Q: The target is a Eucalyptus bifunctional inhibitor/plant lipid transfer protein/seed storage helical domain-containing protein.

Target sequence: MTRKGPSPLVTSLLVTALILSSQLAPRVEAVCDASRLLPCLPAFGSPYVQPTAECCGRLKEQQPCLCDFMKDPRYRKYVDSPRAKEILQTCQIPYPRC

Starting antibody Fv: VH: EVQLQQSGPELVKPGASVKMSCKASGYTFTVGVMHWNKQSHGKSLEWIGYIIPYYGQTGYNHKFKGKATLTVDKSSSTAYMDVRTLTSEDSAVYYCGRWDPFDDDYWGQGTTLTVSS VL: DVLMTQTPLSLPVSLGDQASISCRSSQTLLDKFGNNLLEWYLQKPGQSPKLLIYKASNRISGVPDRFSGSGSGTDFTLKISRVEAEDLGVYYCFQSLQIPFTFGGGTKLEIK

In silico complex, binder last:
Amino acid sequence: MTRKGPSPLVTSLLVTALILSSQLAPRVEAVCDASRLLPCLPAFGSPYVQPTAECCGRLKEQQPCLCDFMKDPRYRKYVDSPRAKEILQTCQIPYPRC
Amino acid sequence: EVQLQQSGPELVKPGASVKMSCKASGYTFTVGVMHWNKQSHGKSLEWIGYIIPYYGQTGYNHKFKGKATLTVDKSSSTAYMDVRTLTSEDSAVYYCGRWDPFDDDYWGQGTTLTVSS
Amino acid sequence: DVLMTQTPLSLPVSLGDQASISCRSSQTLLDKFGNNLLEWYLQKPGQSPKLLIYKASNRISGVPDRFSGSGSGTDFTLKISRVEAEDLGVYYCFQSLQIPFTFGGGTKLEIK
């Protein structure tokens, strides 16, 4: 948020630099959170449980991160599996090309 | 290792209700689905229903709708089945079971229910 | 409801024989992904059932390769190439495509 104190020129340069830095931050940090996929756990664990609308929404939200999750040993069992392909297909989400 | 420990045998009178338990250990309780099955003496298995521990959502075999009620307690990793308005036809061994497409299917040891006047 | 019909009801064998158990469903068990949602269980005396085969043909880890599952759609077979004493018990097929999920009536594999 705004900080008051320095001259208007210095303040303007600092705000510009902060904005540019945040815009250049890796998109992964701003978006990726595997805990957002917790509503999908039942569908990942059972072939007859269909993903809910909440699960599908969370997968769409985390779609840019799926390749990172597939490389992470904590999540790979779930997201790099034949069942994950079925879930993504049901949610109409393209399977990521990693 | 995955274990499903079921409550002990029950001897009850017709018209009563019974609540049996299935305590899970060795896996994340909220992943997947817990199933319940009935096996009457000398007969095949019947699927009663499932419960999704994460949501508490259930699905029932229509034959058991209103007869059996499935619940979970996430804090103790325990699934419950309440069987109501008991008759001699409810005498059976009841199994809880966990099915996981990444691991083996696991069953409890069964709870024997005897309904006798 | 999907009716699961197993034959035979009783299968007497000598140790070392081949055994074949049939399961027929009243409706296809193929899902939209091409999986046959058909399982085989063995229940030994005094024990709970144990899963042997899932999706018609995939053995669970630790199940000997003398067990094989085959079939598609409505007709499925479990074969045991050389029966051993530990294989005796009641075999059930099970469909998990449609609620209510349903078991076959069982096939008792027993010594002649």

A: Every structure and binding outcome discussed here is computed rather than measured.

Q: With each chain numbered sequentially and target residues unprefixed, what does H:W99H/L:S96I do?

A: It far outperforms the start in silico and becomes the template for further substitutions. H:W99 lies against P47, whereas the smaller histidine only grazes Y48. L:I96 keeps serine's contact with Y48, offering a more hydrophobic surface. H:Y50 also gains contact with Y48, and L:L37 with P47. A snugger fit around this target loop may explain the gain, though neither substitution is isolated.

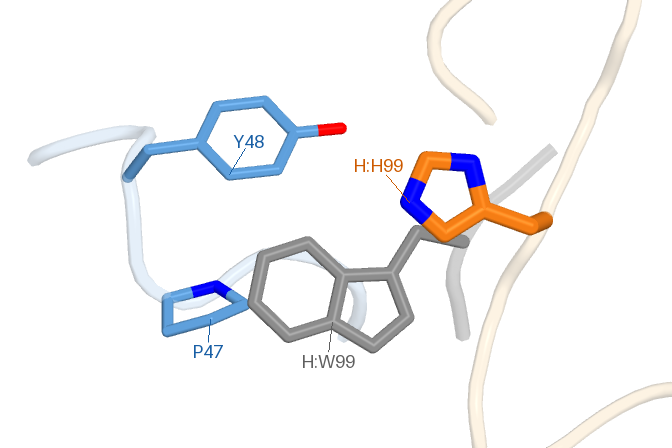
H:W99H near P47 and Y48, with the old side chain gray, the new one orange and target residues blue. Here and below, any dashes link polar atoms that lie close in one sampled model; a bond that most other predictions lack is treated as absent in the text.

Q: What about H:P101E?

A: It ranks better and is carried forward. Proline only brushes G45, while glutamate forms a backbone-to-backbone hydrogen bond with it. Proline is rigid and lacks an amide hydrogen, so the benefit plausibly comes from the backbone rather than the charge.

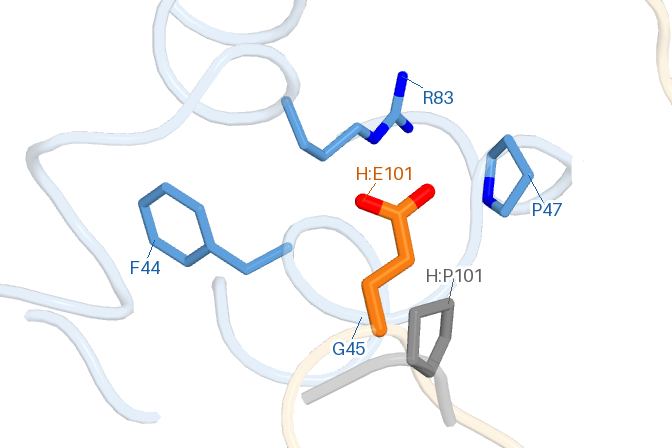
H:P101E with F44, G45, P47 and R83.

Q: And L:I60A?

A: The ranking is essentially unchanged, so the template stays. Neither residue at this CDR-L2 position makes lasting contact with the target.

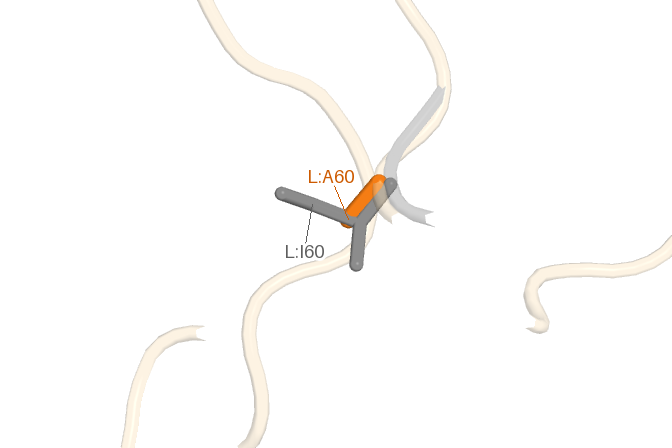
L:I60A, with no target residue close enough to draw.

Q: How does H:Y50N/L:F33S/L:F101K fare?

A: It is far less likely to bind, by the model, and is dropped. In the template, H:Y50 and L:F101 rest against Y48, and L:F33 against E86 and Q89. The variant cannot be placed reliably, so blaming the lost aromatic packing is only an inference.

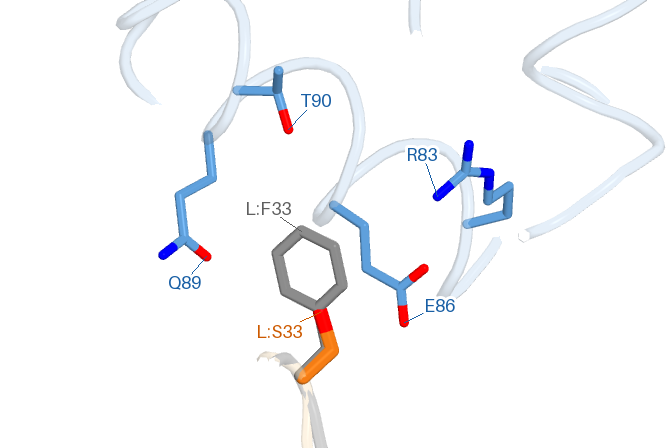
L:F33S laid onto the template's pose, near E86, Q89 and T90.

Q: What happens with H:Y50E/L:K32F?

A: This step ranks far worse. Glutamate only skims Y48, H:H35 loses its hydrogen bond and packing there, and H:E101 loses its bond to G45. L:F32 gives up lysine's faint contact with T90. A charge probably suits the surroundings of Y48 less well than a ring, although either substitution could contribute.

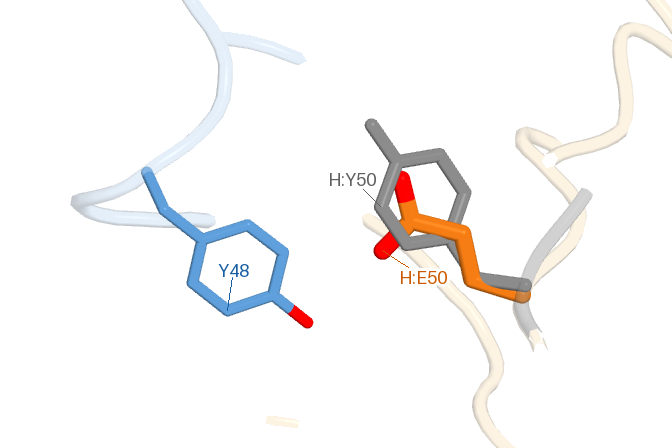
H:Y50E beside Y48.

Q: And H:D100N?

A: It ranks level with the template and is not kept. Aspartate sits against G45 and asparagine touches it more lightly, so the charge seems dispensable.

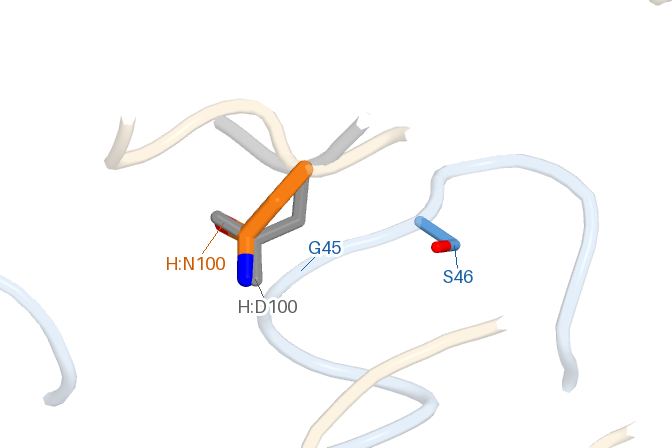
H:D100N near G45 and S46.

Q: What comes of H:V33G/H:D100V/L:I96F?

A: It underperforms badly in silico. The pose moves: H:G33 loses valine's contact with Y48, H:V100 merely grazes G45, and L:F96 still meets P47 and Y48. The hydrogen bonds from H:H35 to Y48 and H:E101 to G45 vanish. Redistributing bulk around Y48 may unseat the loop.

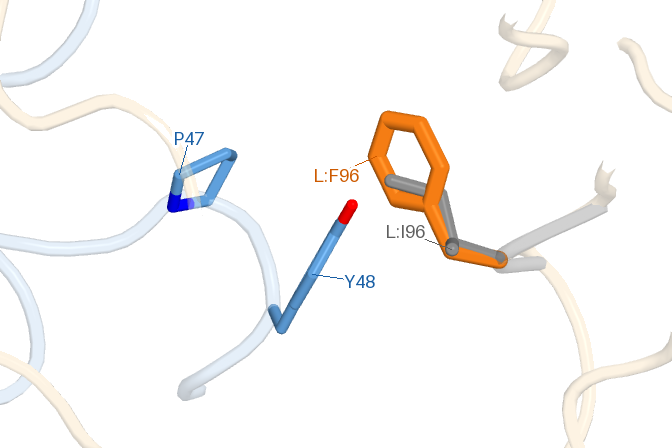
L:I96F with P47 and Y48, the old binder laid onto the new pose.

Q: How about H:V31G/H:F102L/L:I60A?

A: By the model it is more likely to bind, and it becomes the template. H:L102 keeps phenylalanine's contacts with F44 and Y78 but releases G45 and K77. H:G31, like valine, only brushes the target around L41, and L:A60 stays out of contact. Meanwhile H:V33 settles against P42, and H:Y54 gains packing and a hydrogen bond with E54. These indirect gains may be the reason, but no single substitution can take credit.

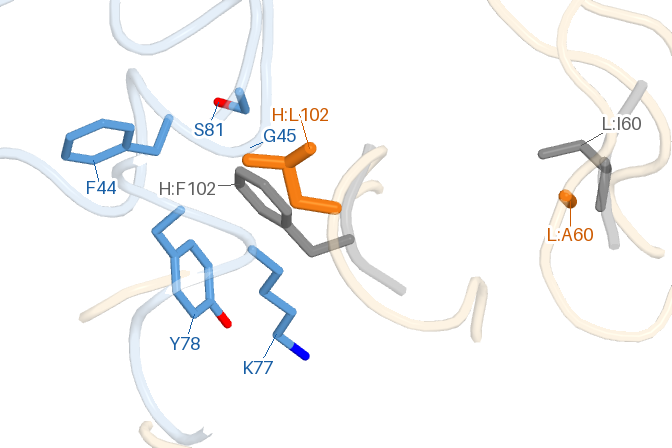
H:F102L and L:I60A, with F44, G45, K77 and Y78 drawn.

Q: What does H:D100N do on this template?

A: The ranking again holds steady, and aspartate stays. Both residues lightly touch G45. New contacts with Y48, including a hydrogen bond from H:H99, bring no evident advantage.

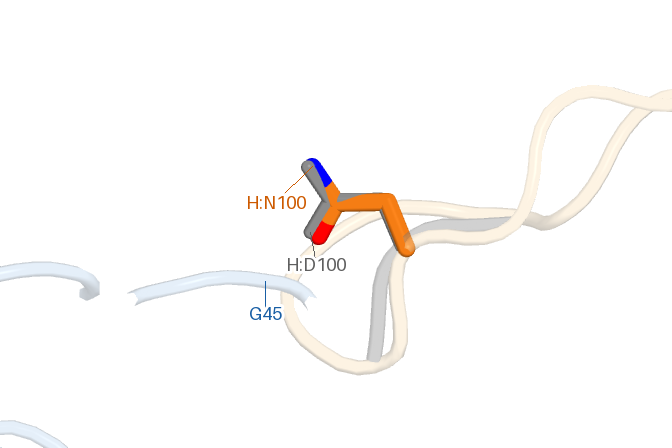
H:D100N beside G45.

Q: And H:I52L/H:Y54H/L:I96V?

A: That combination ranks far worse. H:L52 keeps V49 but loses P42. H:H54 keeps P39 but loses L38 and E54, hydrogen bond included. L:V96 keeps Y48 but loses P47. Each fairly conservative substitution trims the interface, suggesting that exact shape and reach matter.

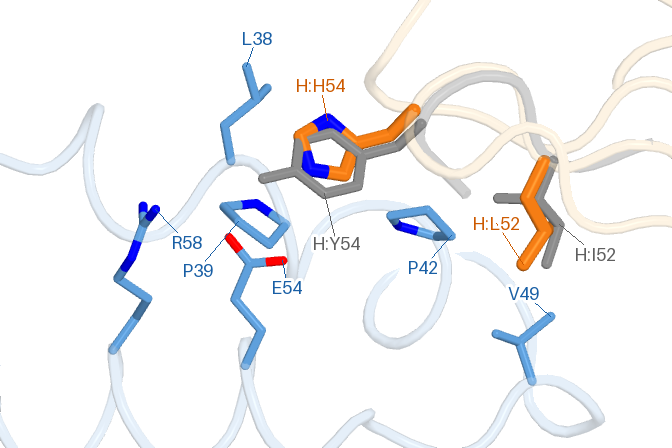
H:Y54H and H:I52L with L38, P39, P42, V49 and E54.

Q: What about H:I52T alone?

A: It underperforms the template in silico. Threonine still meets P42 and V49, but H:V33 leaves P42 and H:Y54 leaves E54, which bonds to H:Y55 instead. Isoleucine's larger, wholly nonpolar side chain may position its neighbours better.

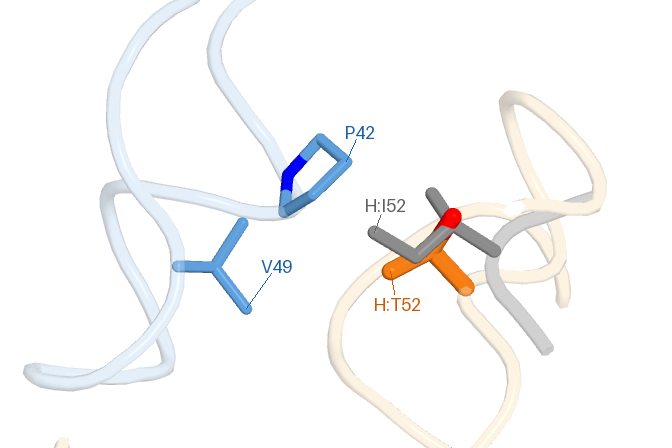
H:I52T with P42 and V49.

Q: Where does H:G31V/H:V33I/H:H99W land?

A: The model finds it far less likely to bind. H:I33 contacts Y48 where valine contacts P42, while the restored H:V31 and H:W99 make only glancing contacts, like the residues they replace. The pose shifts, separating H:Y54 from E54 and L:K55 from P47. The combined extra bulk is a plausible cause.

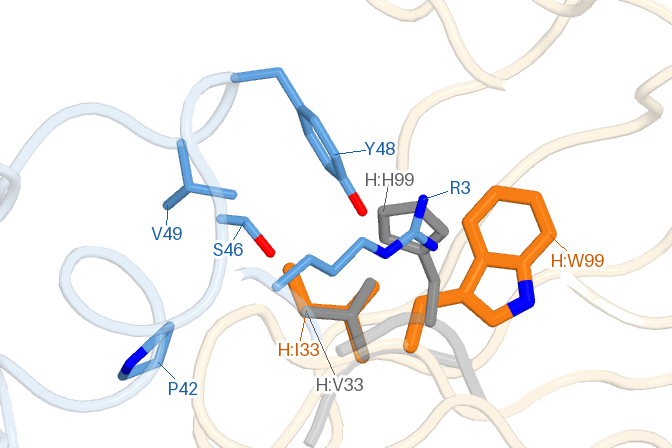
H:V33I and H:H99W near P42, S46 and Y48, the old binder laid onto the new pose.

Q: And H:Q57R/H:D100N?

A: It performs comparably in silico and is not adopted. Neither H:Q57 nor H:R57 engages the target steadily, and H:N100 grazes G45 as aspartate does. H:D103 gains a hydrogen bond to Y78 without apparent benefit.

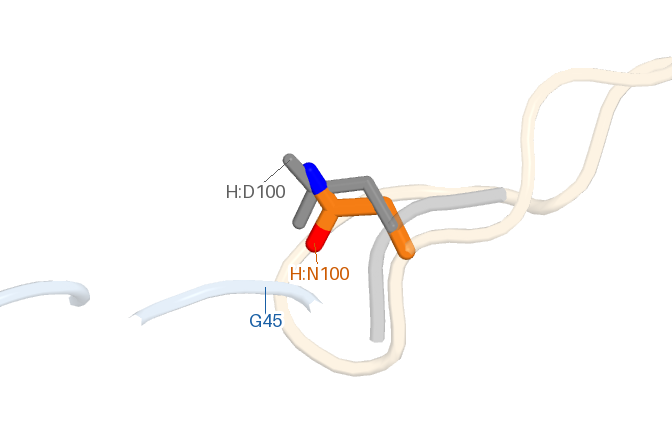
H:D100N next to G45.

Q: What follows from H:Y54I/H:E101D/L:F33N?

A: A far worse ranking. H:I54 retains L38 and P39 but, lacking tyrosine's reach and hydroxyl, loses E54. H:D101 keeps the backbone bond to G45 but loses P47, as does L:K55. L:N33 adds a hydrogen bond to the existing contact with E86, apparently too little to compensate.

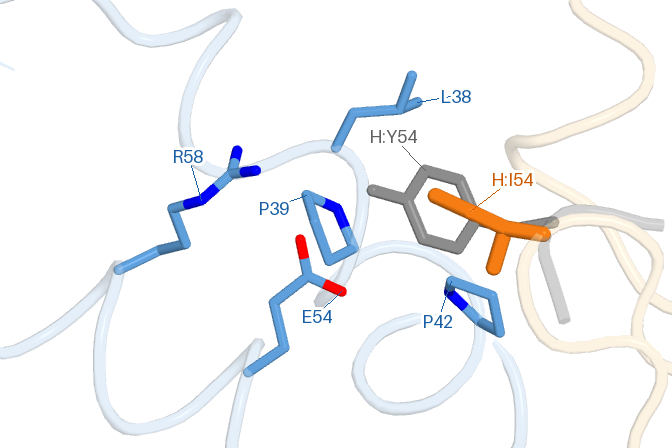
H:Y54I with L38, P39, P42 and E54.

Q: How does H:G31V/H:G32E/L:F33Y do?

A: It is less likely to bind, by the model. H:V31 presses more closely on L38 and L41, H:E32 loses glycine's slight contact with P42, and L:Y33 keeps E86 while bonding to T90. However, H:V33 loses P42 and H:Y54 loses L38. Replacing the CDR-H1 glycines may disturb the neighbouring packing.

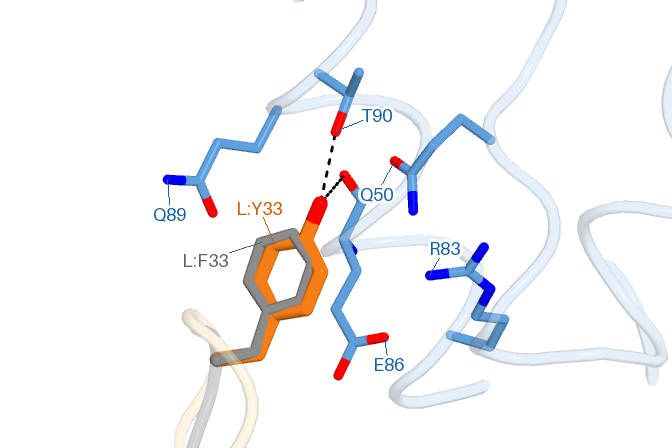
L:F33Y near E86, Q89 and T90.

Q: And H:G56V?

A: It ranks about the same, leaving the template in place. Neither glycine nor valine here has a stable contact with the target.

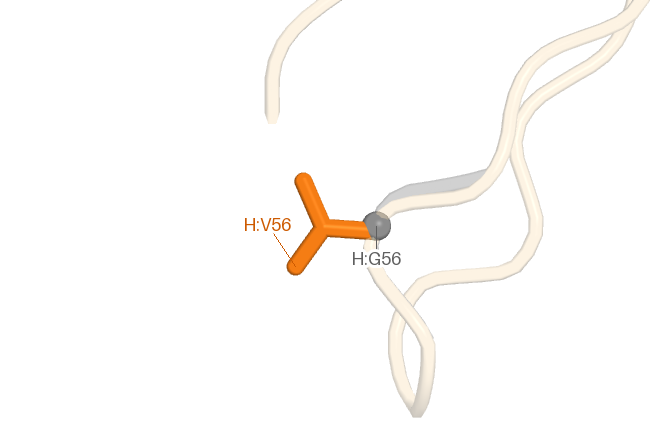
H:G56V, with no target residue near enough to show.

Q: Which design is best overall?

A: The one carrying H:V31G/H:W99H/H:P101E/H:F102L/L:I60A/L:S96I. It ranks far better than the start, and its interface is confidently predicted.

Its sequence: VH: EVQLQQSGPELVKPGASVKMSCKASGYTFTGGVMHWNKQSHGKSLEWIGYIIPYYGQTGYNHKFKGKATLTVDKSSSTAYMDVRTLTSEDSAVYYCGRHDELDDDYWGQGTTLTVSS VL: DVLMTQTPLSLPVSLGDQASISCRSSQTLLDKFGNNLLEWYLQKPGQSPKLLIYKASNRASGVPDRFSGSGSGTDFTLKISRVEAEDLGVYYCFQILQIPFTFGGGTKLEIK

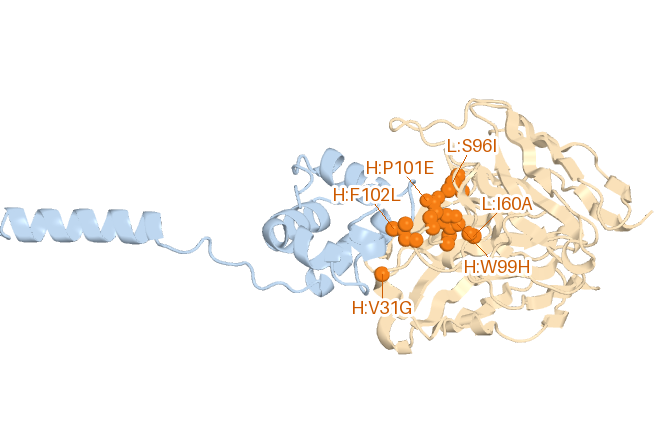
The final complex, with the target pale blue, the binder pale orange and side chains that differ from the start as orange spheres.

Q: What does this target want from a binder?

A: The predictions favor a close fit around the loop containing P47 and Y48: aromatic rings at H:Y50 and L:F101, a hydrogen-bonding H:H35, and aliphatic L:I96 paired with histidine at H:99. H:E101 supplies a backbone able to bond with G45 while also reaching P47.

Around P39 and P42, they favor nonpolar H:V33 and H:I52, glycines at H:31 and H:32, and tyrosines that both pack and hydrogen bond: H:Y54 with E54, and the unvaried H:Y55 with P39 and T52. Elsewhere, hydrophobic H:L102 covers F44 and Y78, acidic H:D103 pairs with K77, and L:F33 and L:N35 meet E86.

They disfavor replacing the rings around Y48 with polar or charged residues, adding bulk to CDR-H1, and reshaping H:I52 or H:Y54, though most of that evidence comes from combined substitutions. In these models, an extra hydrogen bond at the edge does not make up for lost central packing.